Biochemist: The target is the probable Fe(2+)-trafficking protein: MTRTVMCRKYQEELPGLERPPYPGAKGQDIFEHISQKAWADWQKHQTMLINEKRLNMMNAEDRKFLQAEMDKFFAGEEYAQAEGYVPPAE

The starting nanobody, numbered sequentially, is: QVQLQESGGGLVQPGGSLRLSCAASGFTISDSFMSWVRQAPGEGREWVSSILIKPGFTWYADSVKGRFTIARDNVKNTLYLLMDSLKSDDTAVYYCAKHYFIGSLDNPEYWGQGTQVTVSS

A model of the two together, with the target as the first chain:
Amino acid sequence: MTRTVMCRKYQEELPGLERPPYPGAKGQDIFEHISQKAWADWQKHQTMLINEKRLNMMNAEDRKFLQAEMDKFFAGEEYAQAEGYVPPAE
Amino acid sequence: QVQLQESGGGLVQPGGSLRLSCAASGFTISDSFMSWVRQAPGEGREWVSSILIKPGFTWYADSVKGRFTIARDNVKNTLYLLMDSLKSDDTAVYYCAKHYFIGSLDNPEYWGQGTQVTVSS
């Protein structure tokens, strides 16, 4: 049985990731609150951002930009429309 | 089991060329974010080149831009580093790395064992 999470992005119970996508609190937050579907949709959005913004992933500022965009993407429309960033701890 | 196995290192004279290979097993590289990382004796690690294989975005450190090319063969599940115009400063152990995702460049999920490149006149 695939574990499920209440996906923050889509506001419904969906299959979760098998493990945190990376170590640390942010990786754990994604593991607990972001569905496989939302993660996959972020990967597609990430590709579009890299292309549109011509990001250099070896550049720390560009990695920070992409991280901030990921946080906004996972906050969902209900969280992001007023603030643009939602802290990981609910 | 995920494994990354580098090969193709060796001794080469300045101005020479080498091709490093990183054979991957236990996962398919076609969706991966991967890097070549080098470490010279007594120095920290330097990320030399990275690739987001789908759709094929590549990046290079300024120290190697124009001389090195990262490439892949998805059929052979192998990552390459083509090194031209080698200098003594390129002497290092070269590692292949797979990352968790693009934002975790500094903390790779898997490393290979490394292959030695020595550029000596």

Structural biologist: All structures and binding effects here are computed predictions, not measurements.

Biochemist: What comes of the nanobody mutations p.Trp59Ser in CDR2 and p.Glu109Asp in CDR3?

Structural biologist: They are expected to reduce affinity sharply. Trp59 lies against target Ile50, Asn56, Met57 and Met58 and hydrogen-bonds to the Leu55 backbone, while Glu109 forms a salt bridge with target Arg19. The variant cannot be placed reliably, and either shorter side chain could be responsible.

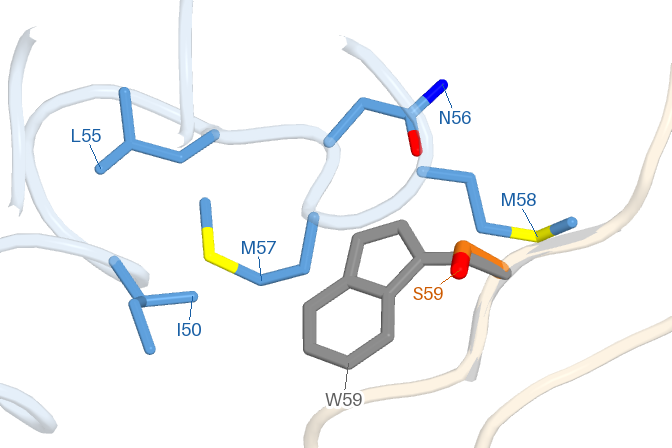
The p.Trp59Ser mutation is overlaid on the earlier pose, old side chain gray and new orange, with target Ile50 and Leu55 to Met58 blue. Throughout, dashed lines are the polar contacts of just the one model drawn; the text counts only contacts that most of the models share.

Biochemist: And p.Phe33Met in CDR1 with p.Trp59Leu?

Structural biologist: That pair is predicted to be very damaging, leaving no dependable pose. Phe33 only grazes target Met57, so I suspect the loss of tryptophan's broad ring matters more.

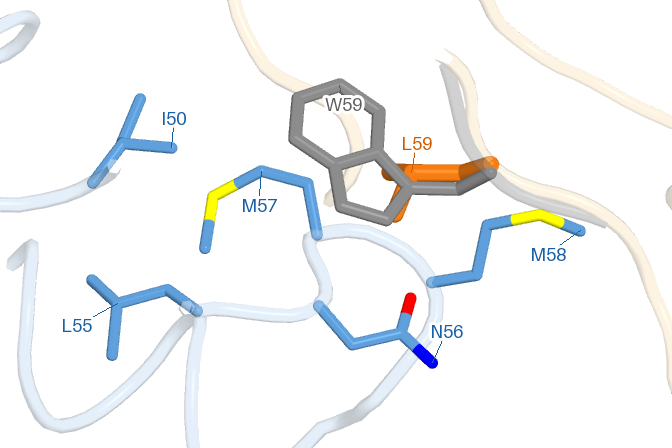
Here p.Trp59Leu is superimposed on the earlier pose beside target Ile50 and Met57.

Biochemist: What about p.Trp59Val alone?

Structural biologist: It is expected to reduce affinity, so the starting sequence remains the working design. The binding geometry is uncertain, but valine's small side chain can neither cover the same surface nor donate a hydrogen bond.

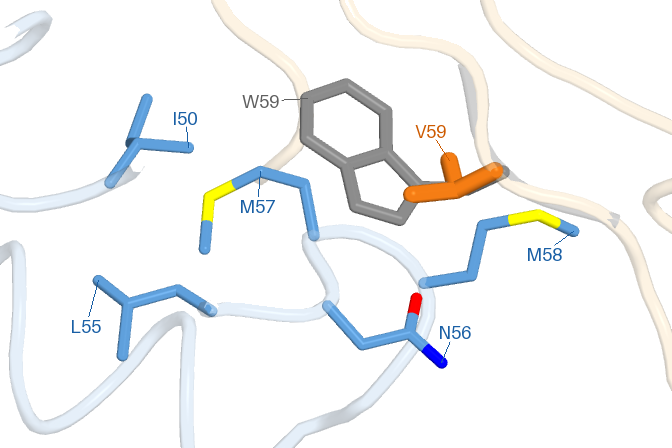
An overlay on the earlier pose shows p.Trp59Val near target Leu55 and Met58.

Biochemist: How do p.Tyr100Trp and p.Ile102Val fare in CDR3?

Structural biologist: Together they are expected to enhance affinity, and both enter the working design. Position 100 keeps target Tyr22 and Pro23 but gives up Pro21. Position 102 keeps target Gln46 and Met57 and trades Leu66 for Ile50. A wider ring may suit the loop, or a smaller branch the helix, but this step cannot separate them.

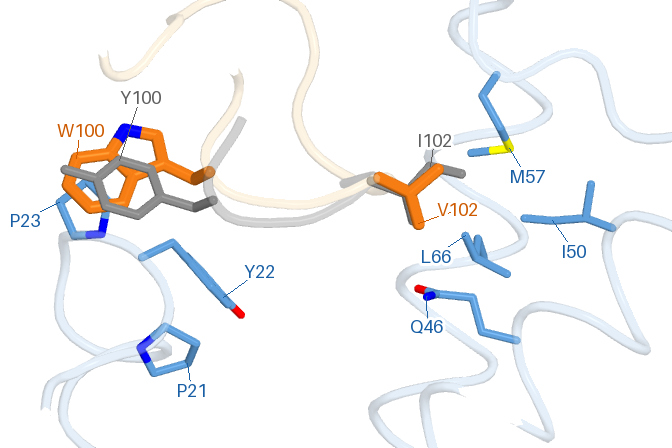
Mutations p.Tyr100Trp and p.Ile102Val appear with target Tyr22, Pro23, Gln46, Ile50 and Met57.

Biochemist: And p.Trp59Val on this background?

Structural biologist: Here it is predicted to be severely damaging. No convincing complex emerges, probably because the ring's packing and its bond to target Leu55 are still needed.

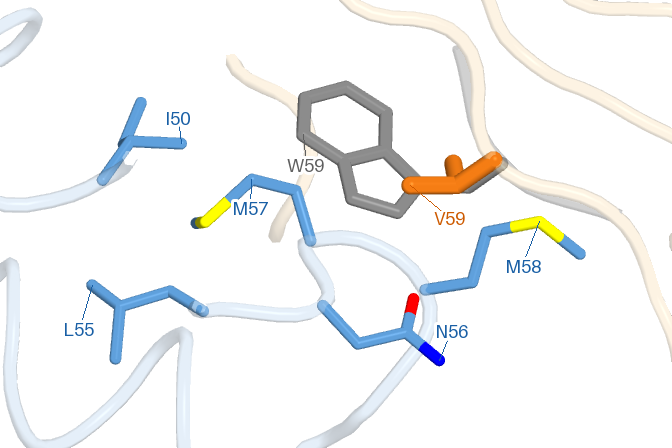
Target Ile50 and Leu55 to Met58 accompany p.Trp59Val, laid onto the earlier pose.

Biochemist: What does p.Leu52Asp do in CDR2?

Structural biologist: It is expected to reduce affinity greatly. Leu52 only brushes target Ile50, and the variant's placement is unsettled, so contacts explain little. Putting a charge beside that hydrophobic residue may be costly.

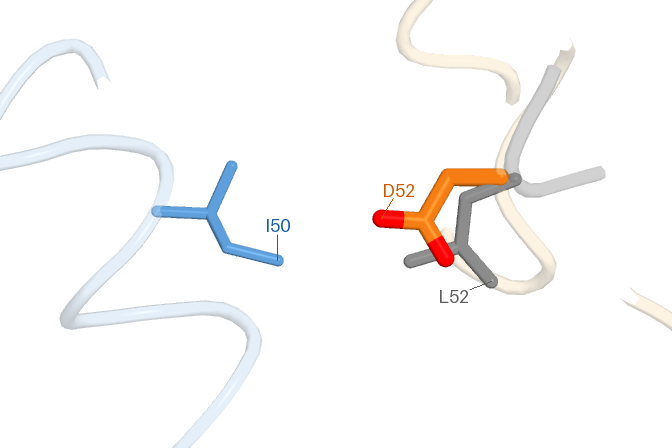
The p.Leu52Asp mutation is set on the earlier pose next to target Ile50.

Biochemist: How about p.Trp59Ile with p.Val102Leu?

Structural biologist: This step is predicted to be highly damaging, with no trustworthy pose. Both residues stay hydrophobic, but isoleucine lacks the indole ring, and leucine may fit poorly where valine meets target Gln46, Ile50 and Met57.

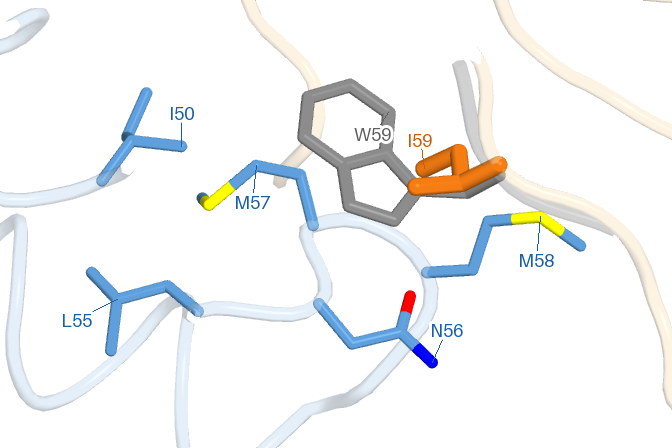
Superimposed on the earlier pose, p.Trp59Ile appears with target Ile50, Leu55 and Met57.

Biochemist: And polar residues there, p.Trp59Asn and p.Val102Gln?

Structural biologist: They are expected to reduce affinity steeply. Their contacts are uncertain, but amides are plausibly poor partners for target Ile50 and Met57, which both original residues touch.

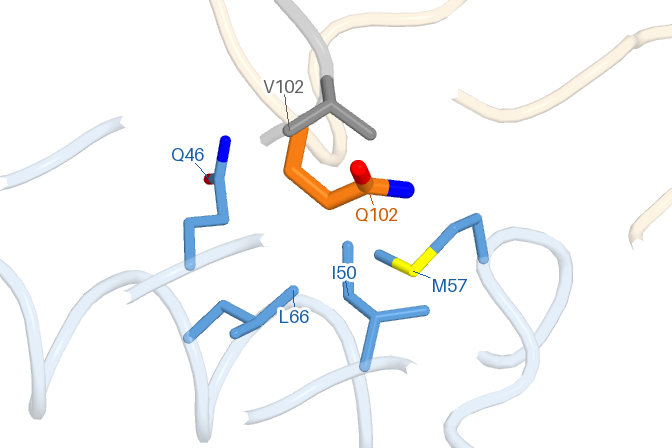
The p.Val102Gln mutation is shown with target Gln46, Ile50, Met57 and Leu66.

Biochemist: What follows from p.Trp100Val and p.Phe101Leu?

Structural biologist: The combination is predicted to be strongly damaging. Both rings rest on target Tyr22, and Trp100 also meets Pro23. Without them the nanobody finds no reliable position, suggesting that this loop prefers aromatic partners.

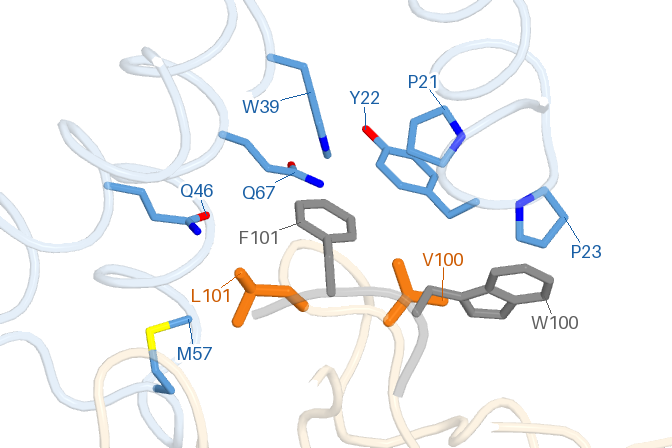
Target Pro21, Tyr22, Pro23 and Trp39 are drawn with p.Trp100Val and p.Phe101Leu.

Biochemist: Back in CDR2, what about p.Ser50Trp with p.Phe57Gln?

Structural biologist: These are expected to reduce affinity substantially, and the pose is doubtful. The nanobody's Ser50 sits against target Met58, where tryptophan may be too bulky. Phe57 covers target Thr47, Ile50 and Asn51, a helical surface that glutamine may fit less well.

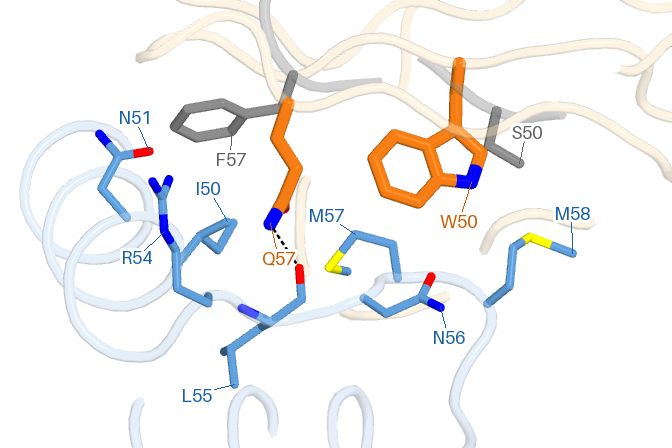
Mutations p.Ser50Trp and p.Phe57Gln appear alongside target Ile50, Asn51 and Met58.

Biochemist: And p.Pro55Asn in the same loop?

Structural biologist: It is predicted to be tolerated, with about equal affinity, so the working design keeps proline. Pro55 leans on target Thr47, which asparagine hardly reaches, and the nanobody's Ser50 loses target Met58. Neither contact seems decisive.

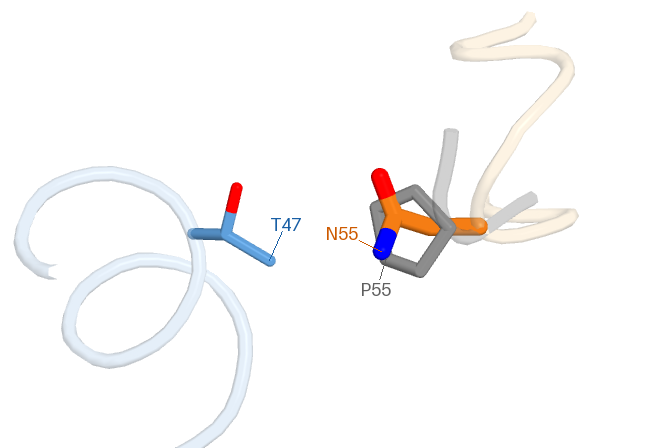
The p.Pro55Asn mutation is drawn beside target Thr47.

Biochemist: What happens with p.Phe101His and p.Gly103Leu in CDR3?

Structural biologist: The pair is predicted to be advantageous and is carried forward. Gly103 scarcely meets target Arg63, whereas leucine nestles against Arg63, Leu66, Gln67 and Met70. His101 keeps target Tyr22, and Val102 loses target Ile50. The added helix packing may explain the gain, although two residues change at once.

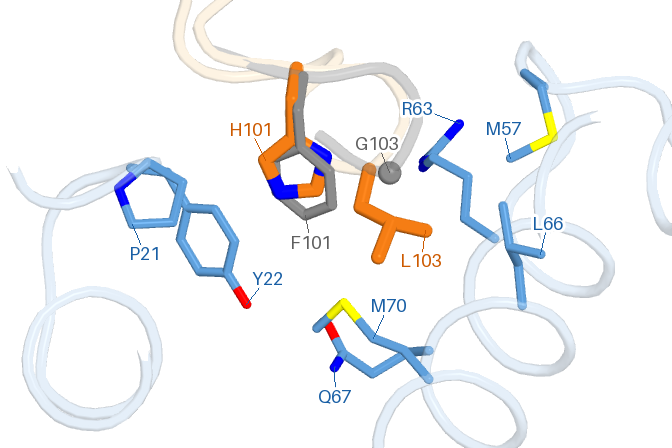
Mutations p.Phe101His and p.Gly103Leu are shown with target Tyr22, Arg63, Leu66, Gln67 and Met70.

Biochemist: And the reversal, p.His101Phe?

Structural biologist: It is expected to enhance affinity and joins the working design. Phenylalanine reaches target Trp39 and Met70 as well as Tyr22, a hydrophobic group that probably suits it better than polar histidine. Leu103 is now the only difference from the working design before these two steps, so it accounts for their net gain.

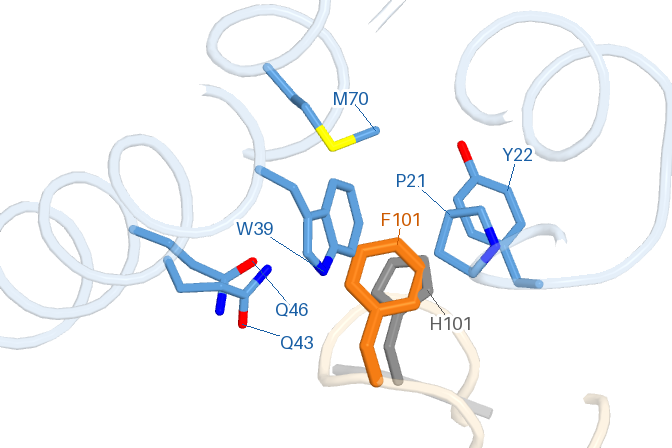
Target Tyr22, Trp39 and Met70 appear around p.His101Phe.

Biochemist: Further along CDR3, what of p.Ser104Arg and p.Leu105Gln?

Structural biologist: They are predicted to be very damaging. Ser104 skims target Tyr22 and Leu105 lies along target Arg63, but neither replacement holds a stable contact, though the nanobody's Trp47 picks up target Met58. Lost packing or added positive charge near Arg63 could be to blame.

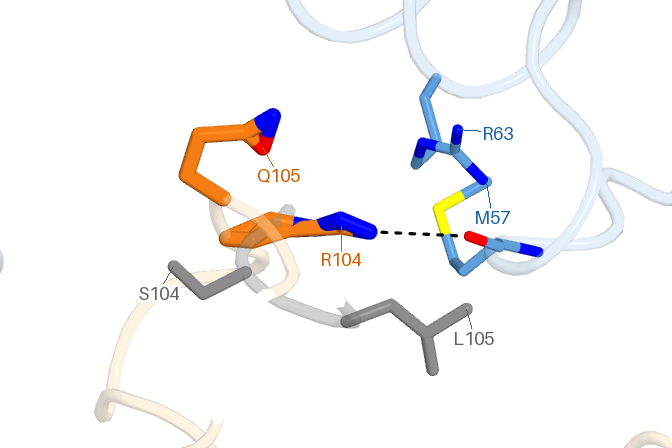
With the old binder laid onto the new pose, p.Ser104Arg and p.Leu105Gln appear near target Met57 and Arg63.

Biochemist: How about p.Trp59Phe with p.Leu105Asp?

Structural biologist: That step is expected to reduce affinity drastically, and no clear binding mode remains. Phenylalanine is aromatic but cannot donate the hydrogen bond to target Leu55. Aspartate might pair with target Arg63, yet it removes leucine's nonpolar surface. Their separate costs are unknown.

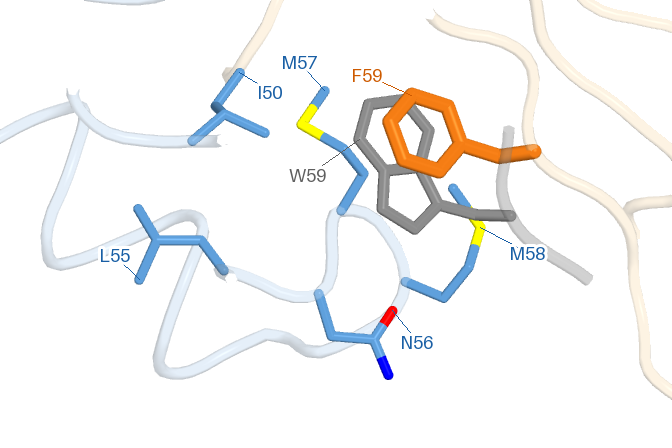
The p.Trp59Phe mutation is shown with target Ile50 and Leu55 to Met58.

Biochemist: And p.Val102Asn?

Structural biologist: On its own it is predicted to be severely damaging. Valine contacts target Gln46 and Met57, whereas asparagine meets Tyr22 instead. Phe101 loses target Tyr22 and Met70, and Leu103 loses target Arg63, although Phe33 gains packing against target Met57. A polar residue here apparently unsettles its CDR3 neighbors.

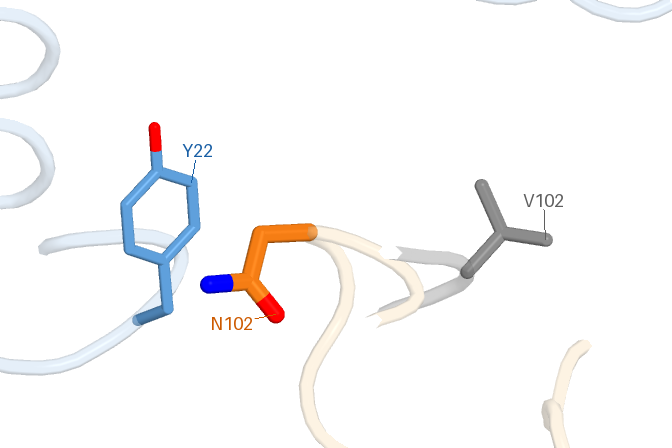
Target Tyr22 is drawn with p.Val102Asn, the old binder superimposed on the new pose.

Biochemist: Which design comes out best overall?

Structural biologist: The one carrying p.Tyr100Trp, p.Ile102Val and p.Gly103Leu, which together are expected to enhance affinity greatly over the start, with a confidently modelled interface: QVQLQESGGGLVQPGGSLRLSCAASGFTISDSFMSWVRQAPGEGREWVSSILIKPGFTWYADSVKGRFTIARDNVKNTLYLLMDSLKSDDTAVYYCAKHWFVLSLDNPEYWGQGTQVTVSS

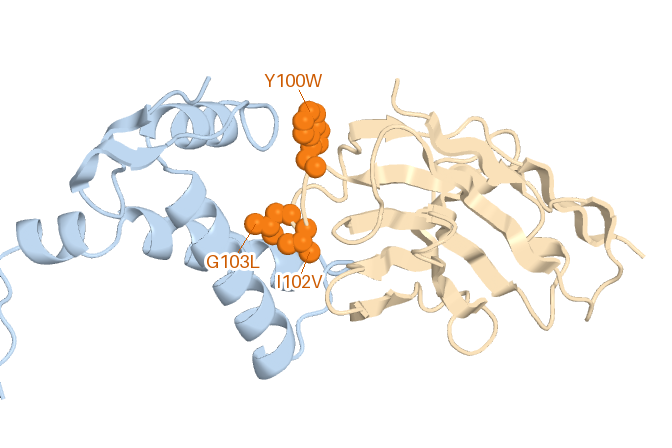
The final complex has the target pale blue and the binder pale orange, with side chains that differ from the start as orange spheres.

Biochemist: So what does this target want from a binder?

Structural biologist: In CDR2, the predictions favor Trp59, spanning target Ile50 and Asn56 to Met58 while bonding to the Leu55 backbone. Beside it, aromatic Phe57 covers the helix and small Ser50 meets target Met58. Position 55 accepts proline or asparagine.

In CDR3, they favor aromatic Trp100 and Phe101 around target Tyr22, compact hydrophobic Val102 against target Gln46 and Met57, and Leu103 on the target helix from Arg63 to Met70. Target Arg63 also receives packing from Leu105 and a salt bridge from Asp106.

They argue against shrinking Trp59, or introducing aspartate at 52, histidine at 101 or asparagine at 102. Bulk at 50, arginine at 104 and polar residues at 57 or 105 also look unfavorable, though that evidence comes only from paired mutations.